# A helical minibinder against a Neolewinella DinB-like protein

Target, a DinB-like domain-containing protein from Neolewinella (possibly one domain of it): MKSRSTPDLLNTLDARVRQNLELLERLRQLPDEALQRRPGPEAWTALEALEHLNVFNGAYLPRTRRAIERGKTMSPSPTFTSSWLGNVVASWAQPGAKTIKLPTLRKMNPKRKILDRTALDNCLANERELQAMIADARGLDLTGLKIKTIESSLVKLRLGDVLRMLVNHDWRHIEQAERATRGEAGIRRR

Starting binder: MYNVLIVGAKALIQVTKDPKDKKRYQKLLKRYIYLLNKGEDPDENAEFRRVLKKLAKIILRANGD

A model of the two together, with the target as the first chain:
Amino acid sequence: MKSRSTPDLLNTLDARVRQNLELLERLRQLPDEALQRRPGPEAWTALEALEHLNVFNGAYLPRTRRAIERGKTMSPSPTFTSSWLGNVVASWAQPGAKTIKLPTLRKMNPKRKILDRTALDNCLANERELQAMIADARGLDLTGLKIKTIESSLVKLRLGDVLRMLVNHDWRHIEQAERATRGEAGIRRR
Amino acid sequence: MYNVLIVGAKALIQVTKDPKDKKRYQKLLKRYIYLLNKGEDPDENAEFRRVLKKLAKIILRANGD
Repeated sequence: MKSRSTPDLLNTLDARVRQNLELLERLRQLPDEALQRRPGPEAWTALEALEHLNVFNGAYLPRTRRAIERGKTMSPSPTFTSSWLGNVVASWAQPGAKTIKLPTLRKMNPKRKILDRTALDNCLANERELQAMIADARGLDLTGLKIKTIESSLVKLRLGDVLRMLVNHDWRHIEQAERATRGEAGIRRR
Repeated sequence: MYNVLIVGAKALIQVTKDPKDKKRYQKLLKRYIYLLNKGEDPDENAEFRRVLKKLAKIILRANGD
């Protein structure tokens, strides 16, 4: 994999997070019925898409924060190199990555959760923590710091790739949430 | 649910040229997804632990980390 500038990577991620925050704030201004609109019988509402992020980020943000804190005692690194797996999971997290068709876990969705605006408030708080982590990651060794995946302790991702994955995954589902408020289930893909 | 092992396995299958390996990876991924969808827990299911470990190992080899 090619090396890239650590400051340039973090600047790109910061810019996306700022846009994610801006969109979340616009969603927060909408009435409850918009946030609870189900654009199709098998589609998530905005609140459901944001709660999906809360579950995912609840698993990854604490371990990512711990890696950042460990890295503060390390020598700075001006470059970052993705692993093959890291690049795949980061790039496939973004909106419109058509090749991603992940199974819906039945235990997560056998009955719809009753959600309210706290799902959005929590998502905002998590996006602000991600913004803070990107700022705190400046000067760290984004290649050398590793985070275990939630699926297996045998598989680790480089910090730079985890930050990319988290930002892109948030982007995907925040855009999905926005589309749901307008009654769009996505572009009617099967 | 964004699952790193499923994503990694799908990407590995796409780039695998040997038909025997490709089929083996597809079968392993299909079994992993089946066990996940049944709500199985690797702490309580030995087959799930084996499937998970095998899937993680093929991804590790491909990743080089």

The binder's first and third helices meet a hydrophobic target surface formed by Trp84, Leu85, Val88, Val89 and Trp92. It is flanked by the target's loop around Pro103 and its segment from Thr149 to Arg158. Below, residues numbered above 65 are the target's, and the rest are the binder's unless stated otherwise.

All structures, and the effects of all mutations, are computed predictions rather than measurements. Each variant is built on the running best and compared with it.

## The first and third helices

The first variant combines Leu5 to Phe with Asn37 to Ile. Leu5 rests against Glu151 and Val155, while Asn37 grazes the Leu105 loop. It is predicted to bind worse. Phe5 also reaches Ser152, but Lys10 loses its hydrogen bond and Asp65 its salt bridge, perhaps because the ring shifts the binder.

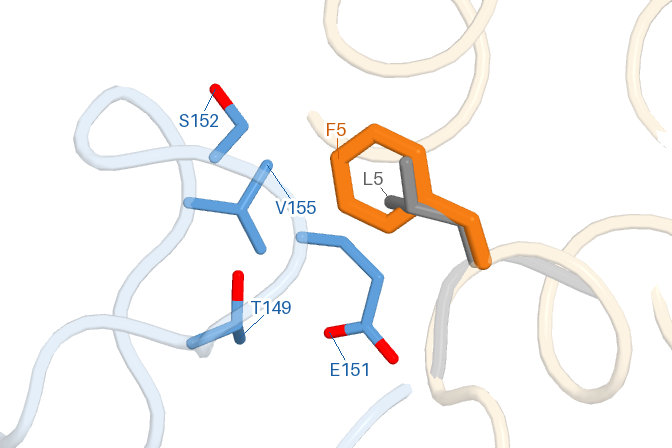
Leu5 to Phe beside Glu151, Ser152 and Val155, with the old side chain gray, the new one orange and target residues blue. Each close-up shows one of several predicted models, with close polar atoms joined by dashes; the text goes by what most predictions agree on, which may be fewer bonds.

Next come Ala11 to Ile, Asn37 to Glu and Asp65 to Gln. Ala11 sits on Trp84 and Val88, and Asp65 pairs with Arg158. Predicted binding is far worse. Ile11 adds Trp92 and Gln65 bonds to the Lys156 backbone, but Ala62 leaves Trp84. The branched isoleucine may crowd a close-fitting spot.

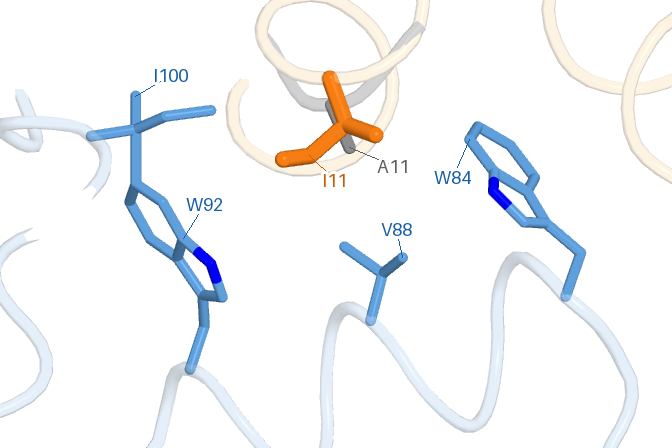
Ala11 to Ile with Trp84, Val88 and Trp92.

Ala56 to Ile and Asn63 to Ser both alter the third helix. Ala56 touches Leu154, while Asn63 hydrogen-bonds to Ser83 and the backbone of Trp84 and Leu85. This variant is predicted to bind far worse, with no reliable placement on the target. Serine may be too short for those bonds, or isoleucine too bulky.

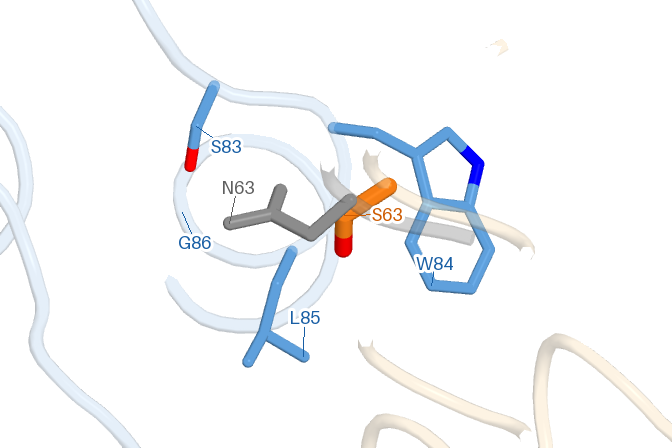
Asn63 to Ser near Ser83, Trp84 and Leu85.

Gln14 to His, at a residue skimming Thr99, accompanies Asn63 to Pro. The prediction is for much worse binding. His14 finds no consistent partner, and Pro63 only brushes Trp84. Proline cannot supply the amide's hydrogen bonds and may also distort the helix.

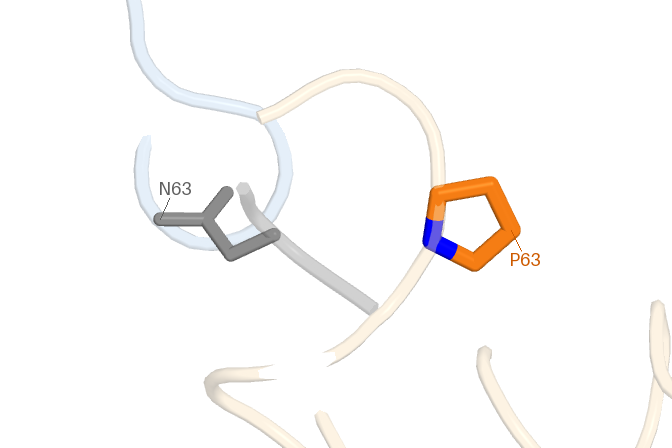
Asn63 to Pro, with the earlier binder overlaid on the new pose.

Another variant carries Tyr2 to Arg, Val4 to Phe and Ile59 to Val. Tyr2 lightly touches Glu151, Val4 nestles against Val89 and Thr149, and Ile59 lies on Leu85. It is predicted to bind far worse and has no dependable pose. Phenylalanine may overfill Val4's space, though the other mutations could matter as much.

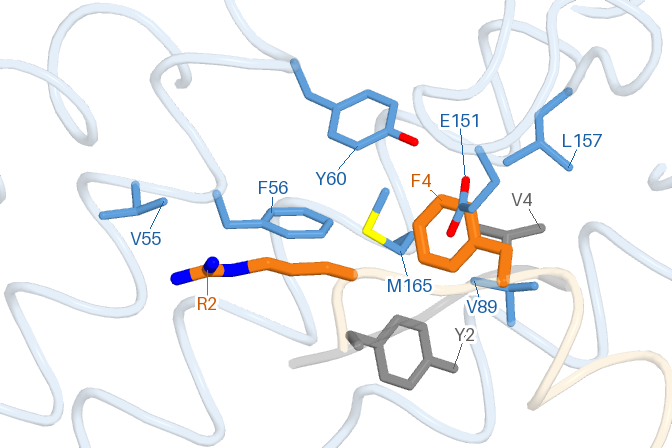
Val4 to Phe and Tyr2 to Arg, with the target's Phe56, Tyr60, Val89 and Glu151.

Gly8 to Tyr and Ala62 to Met enlarge two residues near Trp84, which Gly8 grazes and Ala62 leans on. Modelled binding is much worse. Tyr8 reaches Leu85, Val89, Val155 and Leu157, but Met62 has no lasting contact, Ile59 leaves Leu85 and Asn63 loses Ser83. The ring plausibly wedges the third helix away.

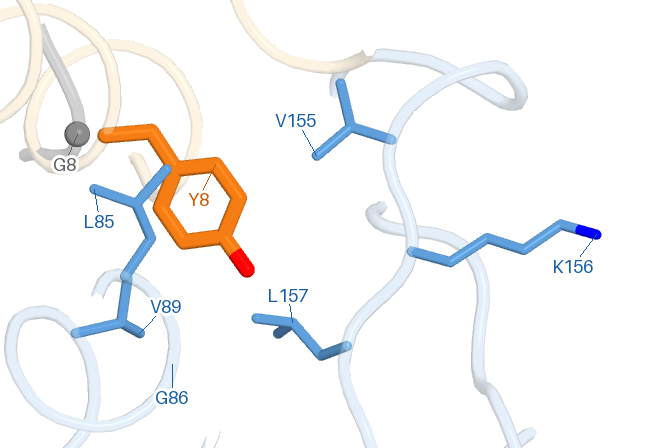
Gly8 to Tyr among Leu85, Val89, Val155 and Leu157.

Leu12 to Asp, at a residue marginally touching Trp84, is paired with Ala56 to Phe, opposite Leu154. The pair is predicted to bind far worse, and its position is uncertain. A charge in place of leucine could destabilize the binder, and position 56 may lack room for a ring.

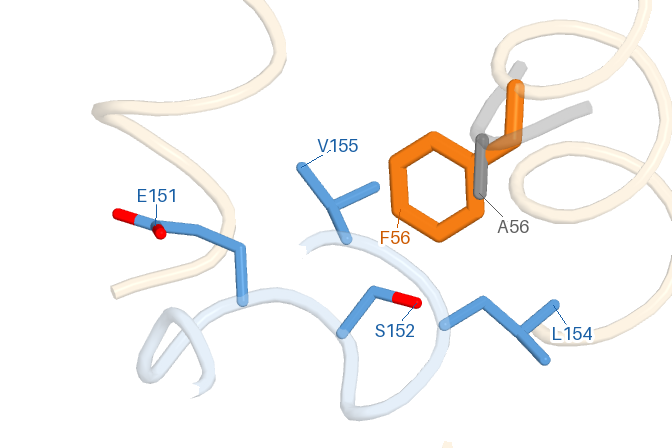
Ala56 to Phe, overlaid on the earlier pose beside Leu154 and Val155.

Tyr2 to Asn, Leu5 to Trp and Leu12 to Phe alter residues that lay near Glu151, Val155 and Trp84. Again the variant is predicted to bind far worse. No trustworthy pose emerges, so contacts cannot explain the result.

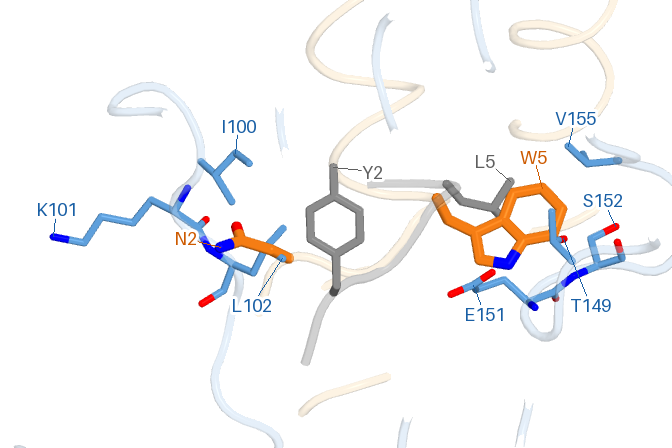
Tyr2 to Asn and Leu5 to Trp, overlaid on the earlier pose near Leu102, Glu151 and Val155.

## The flanking loops and strands

Asn37 to Gln and Asp65 to Gln modify the faint Leu105 contact and the Arg158 salt bridge. Predicted binding is about the same. Gln37 meets Pro103, and Gln65 bonds to the Lys156 backbone, apparently an adequate substitute for the salt bridge. This points to Ile11 or Glu37 as the problem in the earlier Gln65 variant.

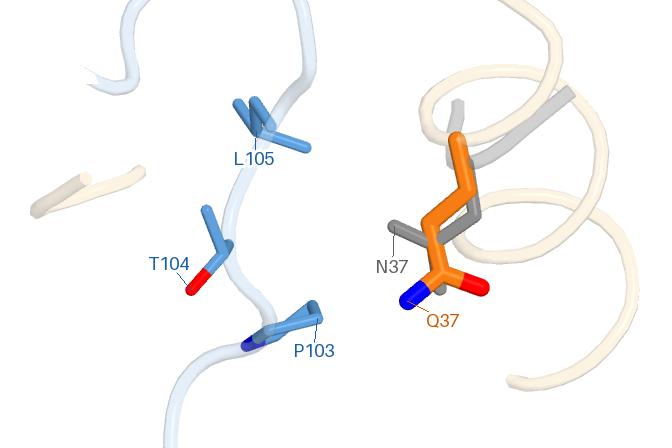
Asn37 to Gln beside Pro103, Thr104 and Leu105.

Leu5 to Arg and Ile33 to Tyr replace residues lying on Val155 and Pro103, respectively. The variant is predicted to bind far worse. It adopts a different pose in which neither new residue holds a contact, suggesting that at least one of the original aliphatic side chains helps seat the binder.

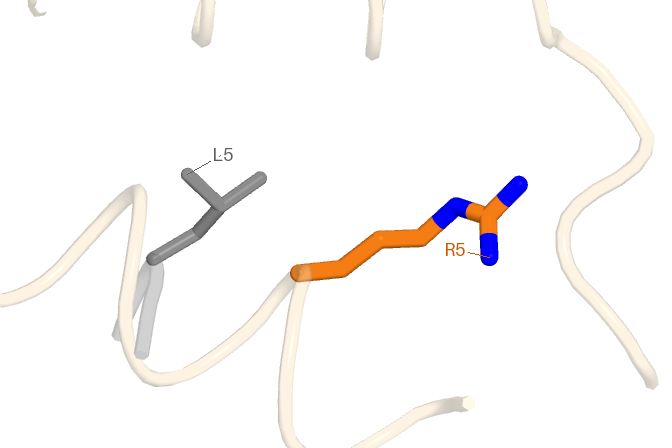
Leu5 to Arg, with the earlier binder overlaid on the new pose.

Lys10 to Glu comes with Leu60 to Glu. Lys10 hydrogen-bonds to the Lys101 backbone, and Leu60 scarcely reaches Leu154. This variant is predicted to bind better, and both mutations enter the running best. Glu10 lies against Trp92 and Ile100, while Glu60 touches Val155 and bonds to the Lys156 backbone. Negative charge may suit these lysine-bearing flanks, although the two contributions cannot be separated.

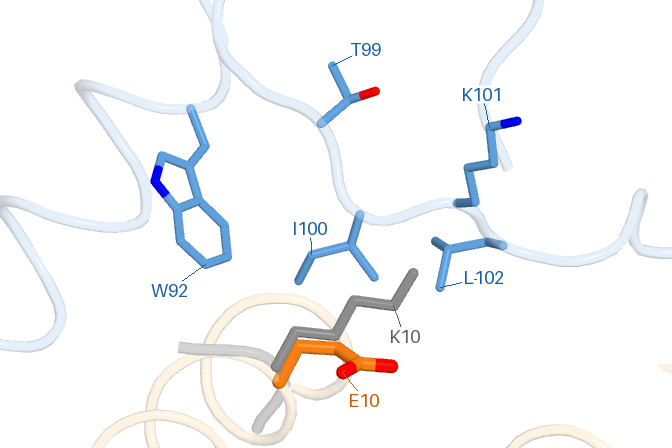
Lys10 to Glu with Trp92, Ile100 and Lys101.

Asn3 to Ala, at a residue resting on Glu151, is combined with Glu60 to Met. The result is predicted to bind worse. Ala3 contacts Trp92 and Glu151, and Met60 keeps Val155 but cannot replace the Lys156 bond. Tyr2 also loses the contacts it had developed with the target's Phe56 and Val89, so either end could be responsible.

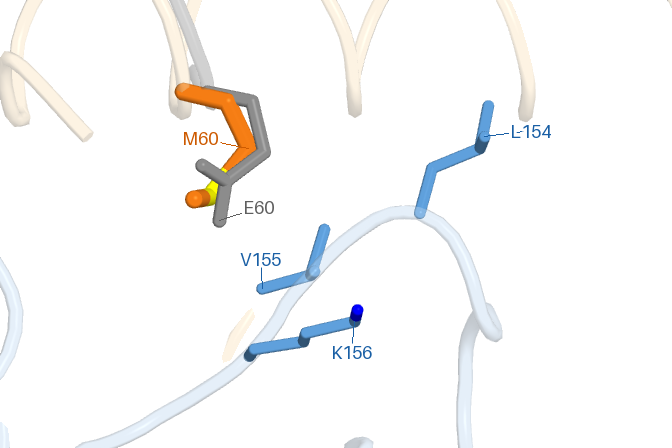
Glu60 to Met beside Leu154, Val155 and Lys156.

Ile33 to Leu, now only grazing Pro103, joins Asn63 to Ala, which removes the amide bonded to Ser83 and the Leu85 backbone. Binding is predicted to be far worse. Leu33 sits against Pro103, but Ala63 merely skims its neighbours. Serine, proline and alanine have each accompanied a large decline, which implicates the loss of asparagine even though none stands alone.

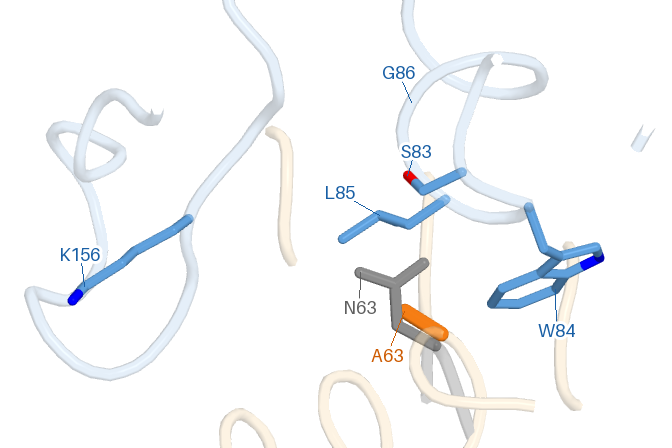
Asn63 to Ala near Ser83, Trp84 and Leu85.

Leu5 to Lys and Leu52 to Met act near Glu151, which Leu5 presses against and Leu52 brushes. The variant is predicted to bind much worse. Met52 stays peripheral, and Lys5 keeps Glu151 without forming a salt bridge while losing Val155. With aromatic and basic replacements both faring poorly, leucine's compact, nonpolar shape seems to matter.

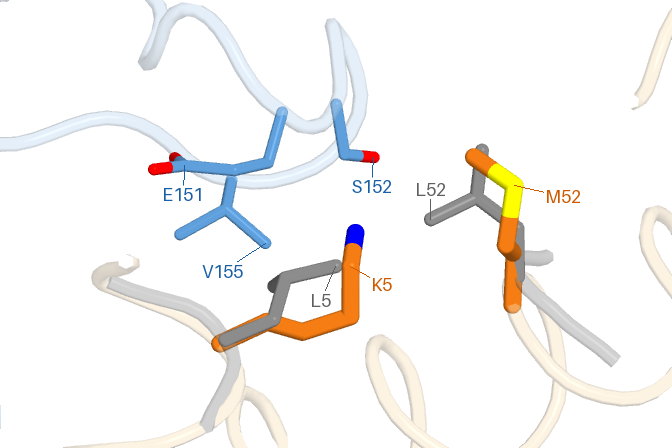
Leu5 to Lys and Leu52 to Met, with Glu151, Ser152 and Val155.

## The tryptophan face and the binder's C-terminus

Gln14 to Met, Glu40 to Ala and Ile58 to Leu come together. Gln14 just reaches Trp92, and the others have no stable target contact. The combination is predicted to bind better and becomes the running best. Met14 settles on Trp92, Val4 gains Leu85 and Ile6 gains Pro103. Methionine's flexible, nonpolar chain probably suits the indole ring, though Ala40 and Leu58, still off the interface, could contribute indirectly.

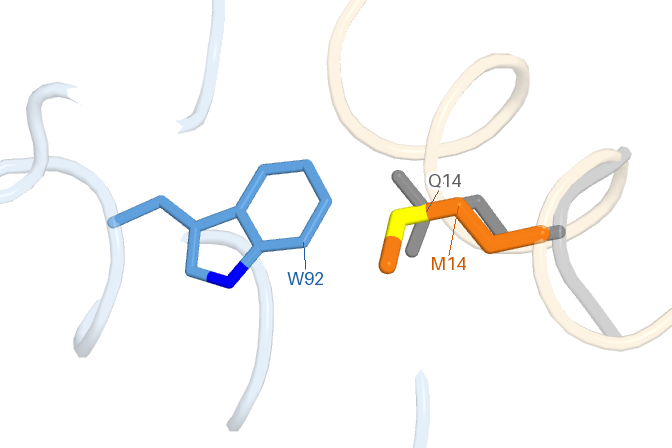
Gln14 to Met beside Trp92.

Ala11 to Met, Leu52 to Phe and Asp65 to Glu all add length or bulk. Ala11 fits against Trp84, Val88 and Trp92, Leu52 grazes Glu151 and Ser152, and Asp65 now pairs with both Lys146 and Arg158. Predicted binding is far worse. Met11 gains no partners and Glu65 loses both salt bridges. Although Phe52 packs more closely, Ala56 leaves Leu154. Like isoleucine, methionine may be too large for position 11.

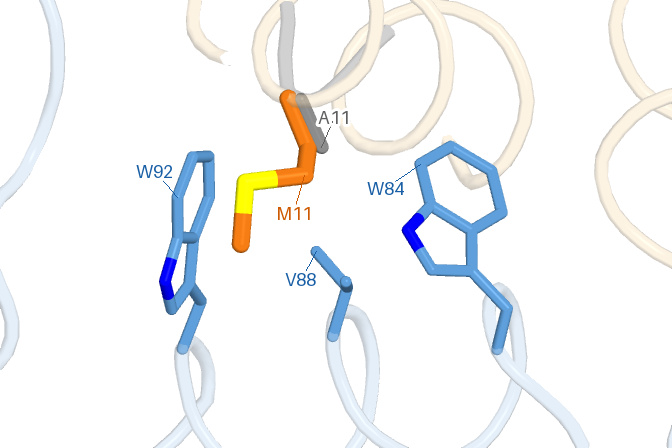
Ala11 to Met with Trp84, Val88 and Trp92.

Glu60 to Leu, Ala62 to Val and Asp65 to Glu alter light contacts with Val155 and Trp84, along with the salt bridges. This variant is predicted to bind worse. Leu60 lies on Leu154 and Val155, and Val62 on Trp84, but Glu65 again holds nothing. The added packing apparently does not make up for the lost charge interactions.

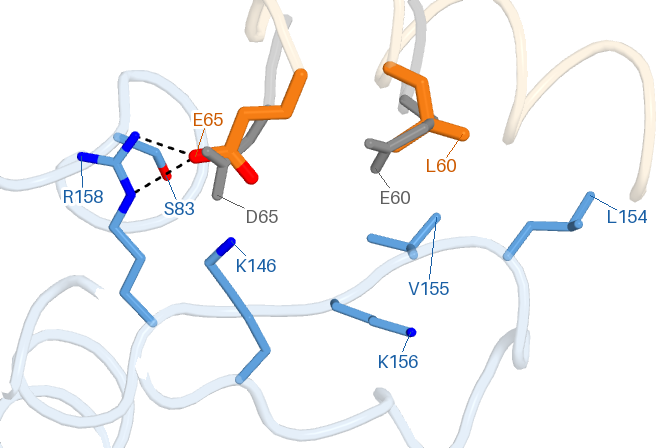
Asp65 to Glu and Glu60 to Leu, with Lys146, Leu154, Val155 and Arg158.

## What the target favors

The best design carries Lys10 to Glu, Gln14 to Met, Glu40 to Ala, Ile58 to Leu and Leu60 to Glu. It is predicted to bind far better than the starting binder, with a confidently modelled interface.

Its sequence: MYNVLIVGAEALIMVTKDPKDKKRYQKLLKRYIYLLNKGADPDENAEFRRVLKKLAKLIERANGD

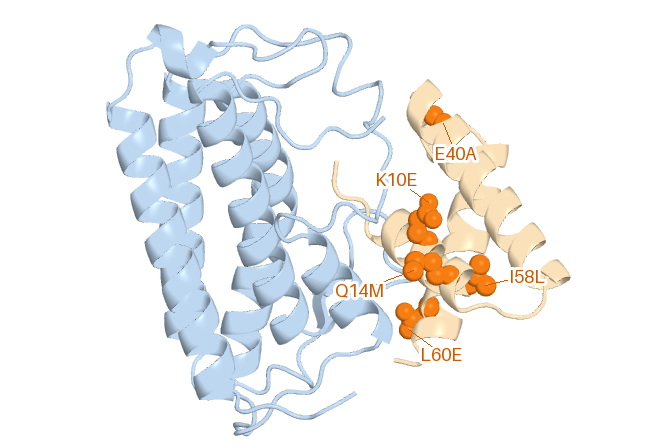
The complex, with the target pale blue, the binder pale orange and the mutated side chains as orange spheres.

Because mutations came in groups, preferences at single positions remain inferences. The predictions favor close nonpolar packing over the target's Trp84 to Trp92 helix, supplied by Val4, Val7, Ala11, Met14 and Ile59. Tyr2 lays its ring against the target's Phe56, Trp92, Met165 and His169, while Leu5 meets Glu151 and Ile33 meets Pro103.

At the edges, they favor asparagine at 63, bonded to Ser83 and the Leu85 backbone, and glutamates at 10 and 60. Aspartate at 65 pairs with Lys146 and Arg158. Glutamine appears tolerable there, whereas glutamate loses contact.

The predictions argue against enlarging Gly8, Ala11, Ala56 or Ala62, placing an aromatic or basic residue at 5, and replacing Asn63. Bulkier side chains often add local contacts here while the design as a whole is predicted to bind worse.